Side-chain chemistry at a nanobody interface with a START domain protein

The target is a coenzyme Q-binding protein of the COQ10 START domain family, from Streptomycetaceae. Its binding site consists mostly of beta strands bearing both hydrophobic and charged side chains. The binder is a nanobody of 123 residues, numbered sequentially along its chain. Every structure here, and every gain or loss in binding, is a computational estimate, not a measurement.

Target sequence: MVMESIDVDVPLHSVYNQWTQFEDFPSFMDGVEAVHQTDDRHAQWTTKVAGARREFCTEIVDQLPDERISWRTVGGDVRQMGIVTFQRLDDARTRVSLAMDFEPHSIAEKAGDLLGVLDRQVTGDLKRFKGFIEQRGLESGGWRGRLAPDGGPAAPAGGGPAGLGDAPVRERPESRMTGEGAPPPPADRDDPRHG

Starting nanobody: QVQLQESGGGLVQPGGSLRLSCAASGDISGILEIGWYRQAPGHQRELVAVKYSGGDTSYTESVKGRFTISRDNARKMVYLQMNSLKPEDTAVYYCNADKIYRRSGYLYAEDYWGQGTQVTVSS

This is the structural model for those sequences.
């Protein structure tokens, strides 16, 4: 398992919200060509890393606003899992931690250099994310829904007792287009995550 | 499972020093971060110092330059050296660890907390 952390000079709410904008990742992540969200839990990815183009799907297993997002690959060429966690340092700073690993039964897991490659990828992804959100100052959008590990439907973000609260809120990607230089998401469709 | 046990709290005069210890036991693999929080009566629990798995540290501004977090992996210990103590440092100090673990093909996060140790800086 590879675990890396980085401090981001942006408030927690905005850092988390930006991370939920997976379709923006191709605009700053190295090796990510396209991301297409198909529902609240699933996305299709196209990557090109070290000359190898890969296609795979991800499933989010656990998502809690301002706290964490956990996922795995569920089809295609790549067999890995990840979790990102968020911690408020103060009103203007957030600690982002990214952990990634392979499924235990994967043959590729035994390759000795594979953890070194994954570690460099995790470190690079964190640095590129930091640069992207700090240069913008505000997130391009946000999704505030909750996804429980039981595979159930999205629950409202507002946290009354045991999941009571507001409906998930989708922010439009274009809210930050003027004067900021951030590219639009590669997908032209509305984000399906709010249901 | 991770269990955390704090020690080293007590009563100290302003300007004094204390060293808090946190003993970690159980399966400590996958610790993402370990550190110290404090809670004074009528206040929310706040971060004091944390050490991340990559070696970086973070401190709340009011203790910077006075407190030092360190970790002894061989002894499964985390320490908080507190120097130049002030009355406003009076609180219950908690050891905390965030752990990442693998279960059913996914990664999960879980928090662990100690019972707390009282630090009192008398005027």

Initially, the binder's CDR3 loop lies across the target's Met81, Ile83 and Ala99, while CDR2 meets the target's Gln87 and Arg95. Each variant is compared with the baseline, the best design so far. Substituted residues always belong to the binder, and the partners they touch to the target.

Carrying Y52H in CDR2 and A109M in CDR3, the binder is predicted to interact more strongly than the starting design. Tyr52 hydrogen-bonds to Gln87 and rests on Arg95; in a shifted pose, the smaller His52 lies against Glu4 and Ser5, hydrogen-bonding to the latter. Met109 reaches Thr85, which alanine only grazes, and the binder's Ser58 gains a hydrogen bond to Arg95. Either substitution could be responsible, and both enter the baseline.

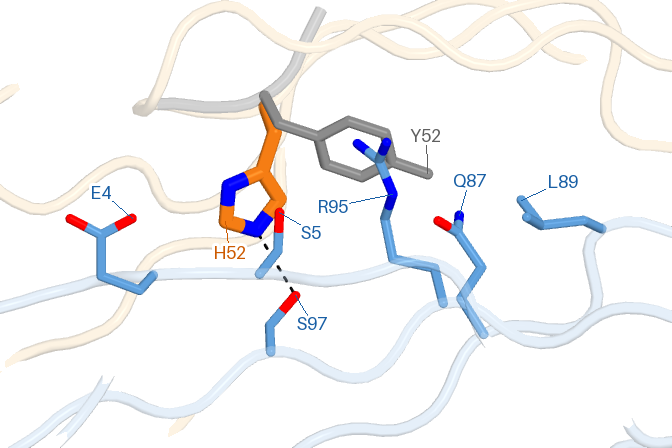
Y52H near the target's Ser5, Gln87 and Arg95, with the old side chain gray, the new one orange and target residues blue. Each close-up shows one of several predicted models, with close polar atoms joined by dashes; the text counts only contacts that most of the models share.

With I100T and Y106S in CDR3, the modelled binder holds the target far less firmly. Ile100 covers Met1 and Ile83, and Tyr106 covers Val61. Smaller, polar replacements probably leave these greasy surfaces exposed, though the variant has no reliable pose to inspect.

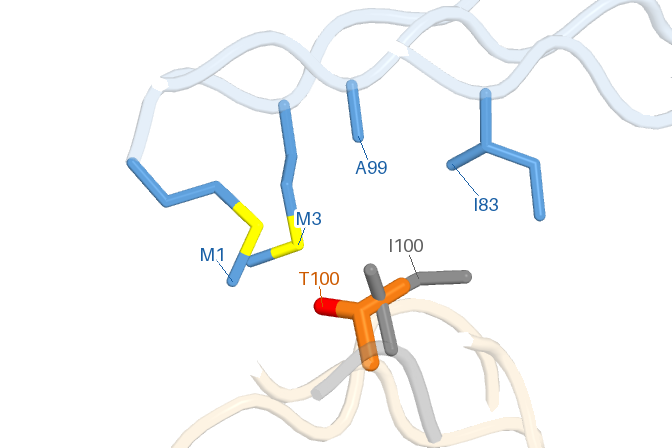
I100T laid onto the earlier pose, near the target's Met1, Ile83 and Ala99.

If R102L and S104Y are introduced in CDR3, the predicted verdict is severe impairment. Arg102 lies on Met81 and forms salt bridges with Asp101 and Glu103, which leucine cannot do. Ser104 bonds to Arg72 through its backbone, and a tyrosine ring might crowd the loop. No dependable pose emerges to test either idea.

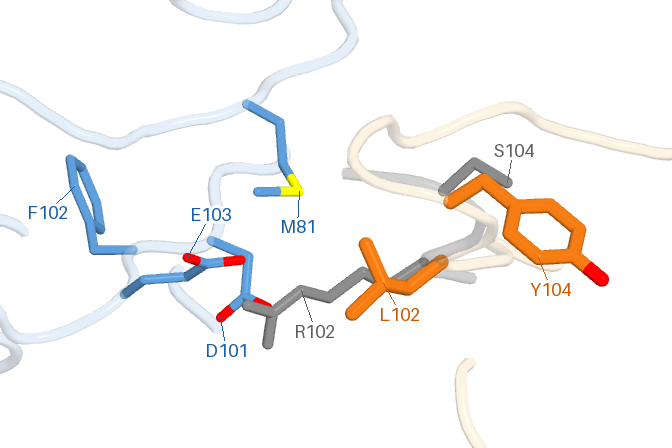
R102L and S104Y with the target's Met81, Asp101 and Glu103.

Carrying Y106R and L107I in CDR3, the binder forms a far weaker predicted interaction, and its placement is uncertain. Arginine replaces the ring on Val61 with a charge. Leu107 sits among Met81, Gly82, Ile83 and Ala99, its backbone bonded to Ser70; isoleucine is equally hydrophobic but branches nearer the backbone and may fit poorly.

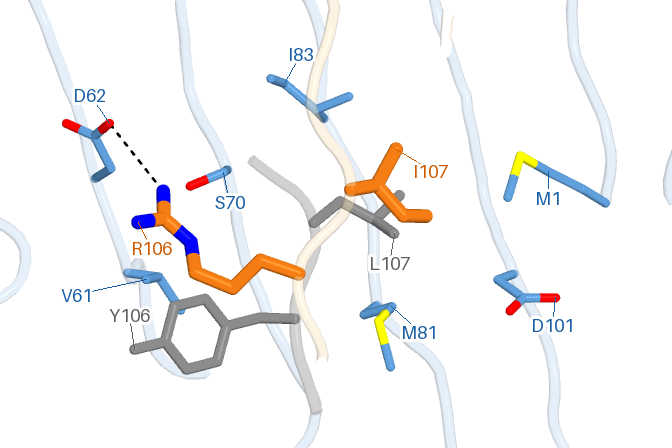
Y106R and L107I with the target's Val61, Ser70, Met81 and Ile83.

With G30N in CDR1 and S104G in CDR3, the binder is expected to hold the target more firmly. Asn30 brushes Met1 as well as the Met3 that glycine skims. Gly104 keeps the backbone hydrogen bond to Arg72, so that bond needs no serine side chain. These small differences do not clearly explain the gain. Both substitutions are carried forward.

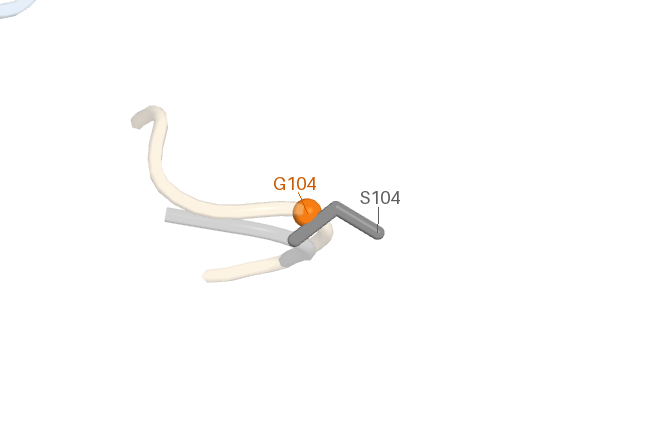
S104G, with no target residue close enough to be drawn.

If H52F in CDR2 and Y106S in CDR3 are introduced, the computed result is severe impairment, with no trustworthy pose. Phenylalanine cannot make His52's hydrogen bond to Ser5, and serine cannot match Tyr106's packing against Val61 and Pro149. Suspicion of position 106 grows, but it is not tested alone.

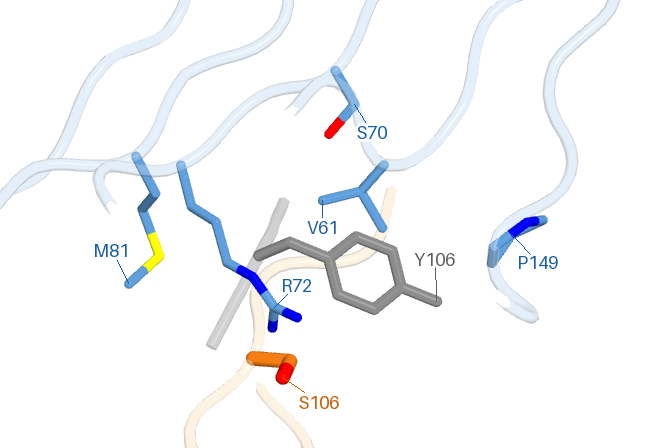
Y106S laid onto the earlier pose, near the target's Val61 and Pro149.

Carrying E33L in CDR1 and D56S in CDR2, the binder interacts far more weakly in the prediction and finds no settled position. Glu33 forms a salt bridge with Arg95 and a hydrogen bond with Ser97, neither available to leucine's side chain. Asp56 only skims Ser5 and Arg95, but removing both acids plausibly makes the binder less welcoming to that arginine.

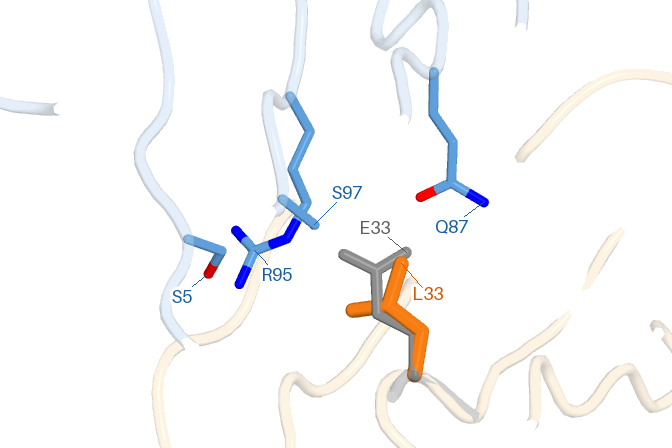
E33L laid onto the earlier pose, near the target's Arg95 and Ser97.

With V50E in CDR2 and Y108S in CDR3, the predicted hold is less firm. Val50 packs against Arg95, whereas Glu50 forms a salt bridge with it and hydrogen-bonds to Gln87. However, the binder's Glu33 loses its own bridge to Arg95, and its Leu47 leaves Leu89. The new bridge thus seems to displace an existing one. Position 108 merely grazes Ile83 either way.

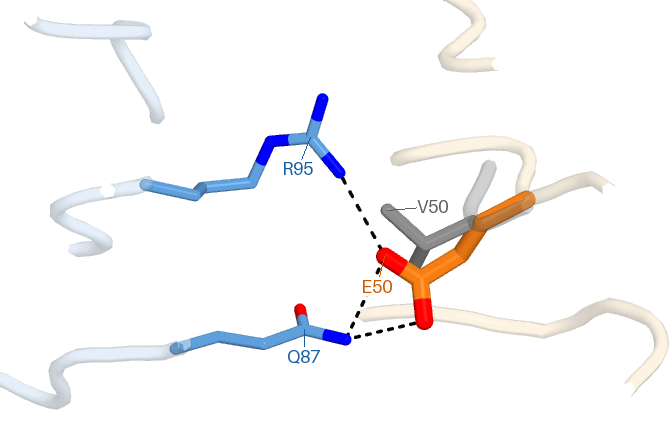
V50E with the target's Gln87 and Arg95.

If N30M and E33Y are introduced in CDR1, binding is predicted to suffer greatly. Met30 packs against Met1 more closely than asparagine does, and Tyr33 bonds to Gln87 in place of glutamate's links to Arg95 and Ser97. The pose shifts, pulling the binder's Ser58 off Leu89 and its Tyr59 backbone off Arg93. The local gains apparently cannot repay these losses.

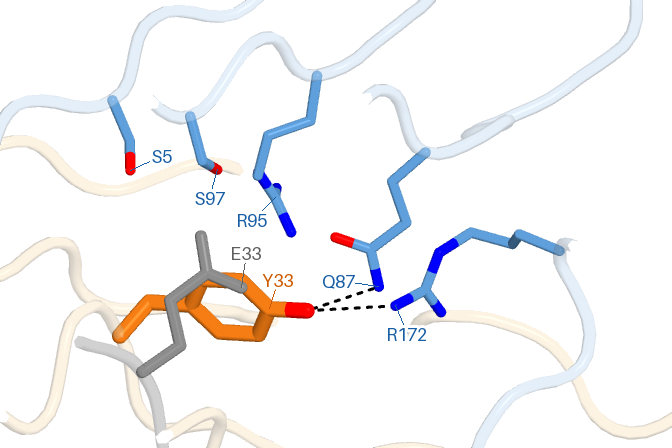
E33Y with the target's Gln87, Arg95 and Ser97.

Carrying E33V in CDR1 and S53L in CDR2, the binder forms a weaker modelled interaction than the baseline. Val33 touches Arg95 but cannot pair with its charge or bond to Ser97, while Leu53 covers Met3, which serine hardly reaches. The binder moves, gaining hydrogen bonds to Asp7 and Arg95 but again losing the Ser58 and Tyr59 contacts with Leu89 and Arg93.

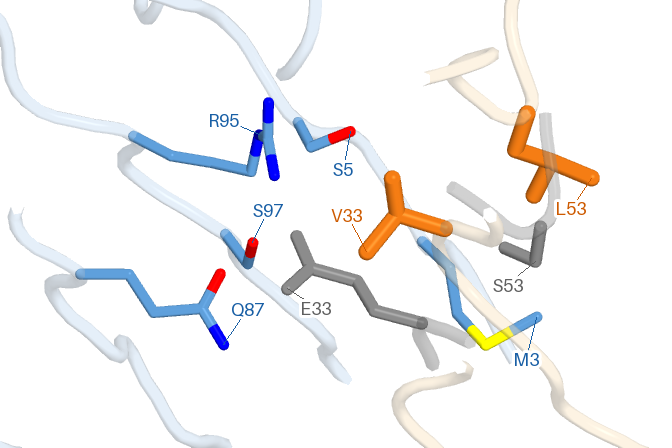
E33V and S53L with the target's Met3, Arg95 and Ser97.

With E33M in CDR1 and M109P in CDR3, the binder is computed to hold less firmly. In a shifted pose, Met33 rests on Gln87, and Pro109 adds Arg68 and Ile83 to methionine's Thr85 contact. Every replacement of Glu33 accompanies a decline, suggesting that its polar links to Arg95 and Ser97 matter, although a second substitution is always present.

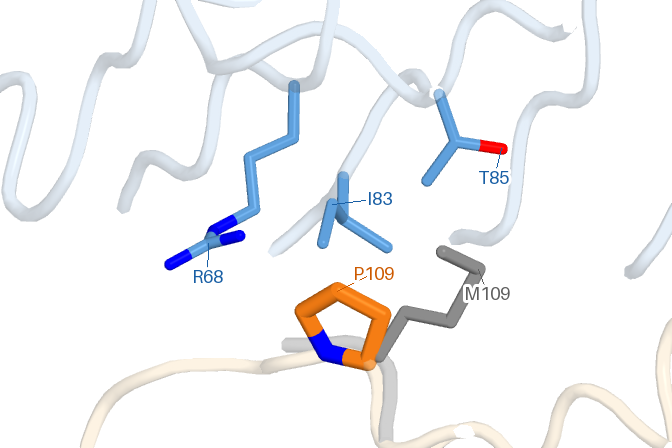
M109P near the target's Arg68, Ile83 and Thr85, with the old binder laid onto the new pose.

If L32S in CDR1 and T57A in CDR2 are introduced, the predicted verdict is improvement. Ser32 gives up leucine's packing against Met3 and Ser97, only brushing Met3, and position 57 remains marginal near Arg95. Elsewhere, the binder's His52 gains a hydrogen bond to the Met3 backbone, and its Asp56 backbone gains one to Arg95. Smaller side chains may let CDR2 settle better against the strands. This variant becomes the baseline.

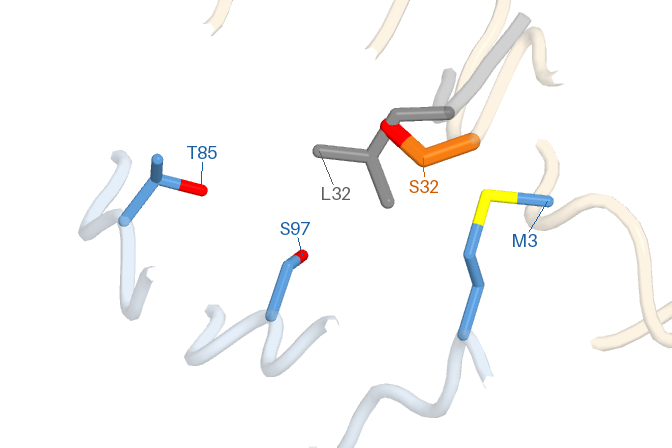
L32S with the target's Met3, Thr85 and Ser97.

Carrying S58W in CDR2 and D111L in CDR3, the binder has a far weaker predicted interaction and no convincing pose. Ser58 hydrogen-bonds to Asp7 and Arg95 while touching Leu89, a niche probably too tight for tryptophan. Asp111 makes no lasting contact, although an indirect effect on its loop remains possible.

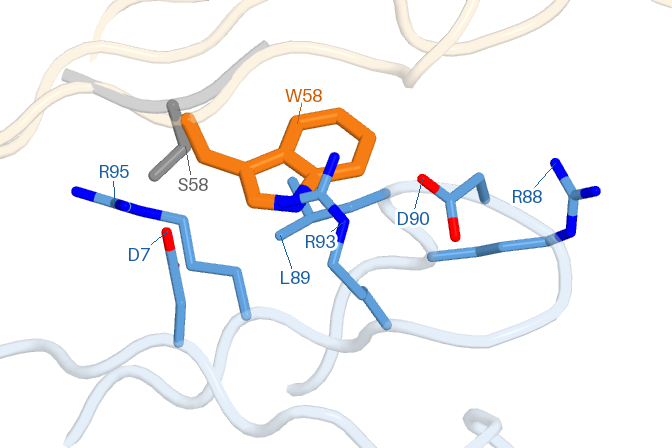
S58W laid onto the earlier pose, near the target's Asp7, Leu89 and Arg95.

With D56S in CDR2 and L107Q in CDR3, the expected hold is far less firm, and the binder cannot be placed reliably. Serine could in principle keep Asp56's backbone bond to Arg95, but lacks its charge. Glutamine brings a polar amide to Leu107's largely hydrophobic seat among Met81, Ile83, Ala99 and Met100, a likely mismatch.

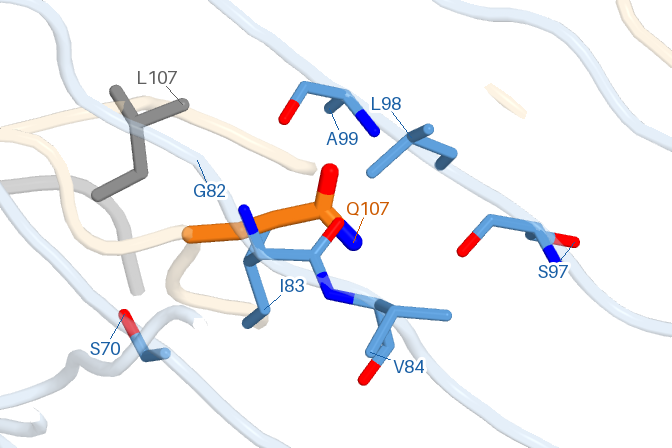
L107Q laid onto the earlier pose, near the target's Ser70, Ile83 and Ala99.

If K51Q in CDR2 and M109T in CDR3 are introduced, the prediction is impairment. Position 51 only skims Arg95 before and after, and position 109 stays loosely beside Ile83 and Thr85, now also brushing Arg68. The binder's Asp56 gains a salt bridge with Arg95 but approaches the like-charged Asp7. Repulsion may contribute, though the contacts give no clear explanation.

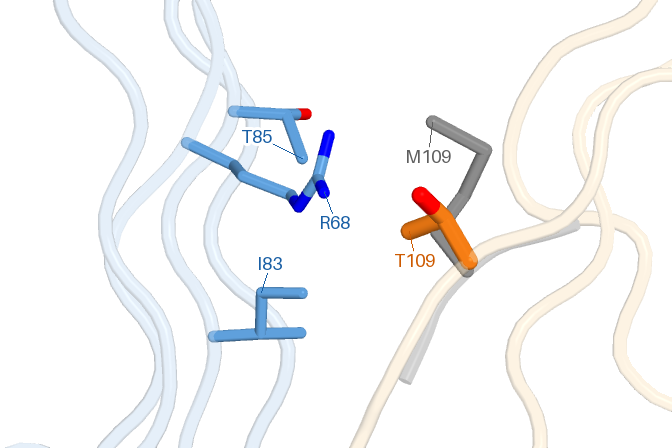
M109T with the target's Arg68, Ile83 and Thr85.

Carrying G105P and Y106K in CDR3, the binder is modelled to interact far more weakly, without a credible pose. Gly105 passes lightly by Arg72 and Met81, and proline would restrict the backbone there. Lysine, like serine and arginine before it, removes the aromatic ring from Val61.

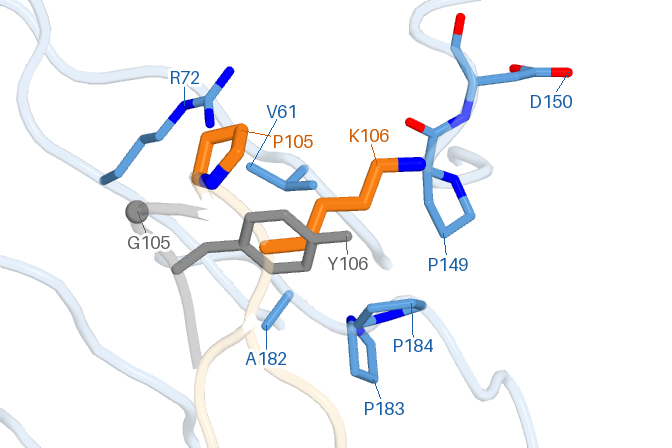
G105P and Y106K laid onto the earlier pose, near the target's Val61 and Arg72.

With V50Q in CDR2 and I100M in CDR3, the predicted grip is less firm. Gln50 trades packing on Arg95 for a hydrogen bond to Gln87, and Met100 keeps Met1 and Ala99 but loses Ile83. As the pose shifts, the binder's Asp56 loses its bond to Arg95 and its Ser58 leaves Leu89. As with Glu50, a new polar contact seems to come at the expense of established ones.

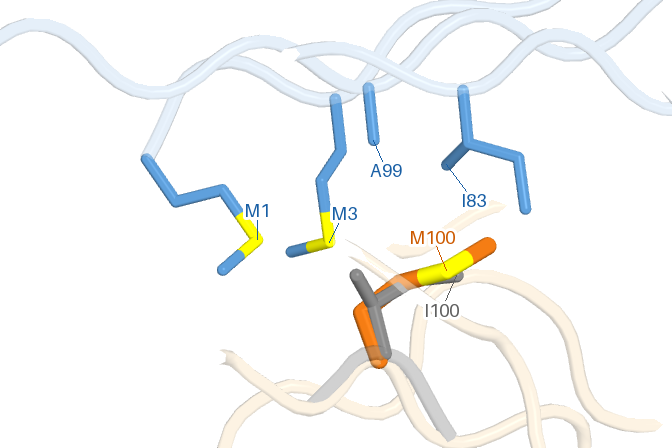
I100M with the target's Met1, Ile83 and Ala99.

The best design overall combines G30N, L32S, Y52H, T57A, S104G and A109M. It is predicted to bind far better than the start, with a confidently modelled interface.

Final nanobody: QVQLQESGGGLVQPGGSLRLSCAASGDISNISEIGWYRQAPGHQRELVAVKHSGGDASYTESVKGRFTISRDNARKMVYLQMNSLKPEDTAVYYCNADKIYRRGGYLYMEDYWGQGTQVTVSS

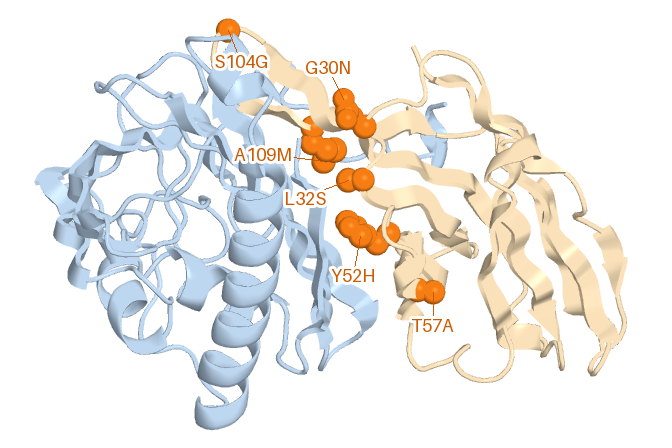
The final complex, with the target pale blue, the binder pale orange and side chains that differ from the start as orange spheres.

Because substitutions come in pairs, preferences at single positions remain inferences. On the hydrophobic part of the site, the predictions favor the binder's Ile100 and Leu107 over the target's Ile83 and Ala99, an aromatic Tyr106 on Val61, and a positive Arg102 beside Asp101. Around the target's Arg95, they favor an acidic Glu33, a compact nonpolar Val50, a small hydrogen-bonding Ser58 and retention of Asp56. His52 supplies a hydrogen-bonding ring at the target's first strand, and small residues suit binder positions 32, 57 and 104.

The predictions argue against polar or differently shaped replacements at binder positions 100 and 107, loss of the ring at 106 or the charge at 33, and bulk at 58. They also warn against new contacts that displace the existing network around the target's Leu89, Arg93 and Arg95.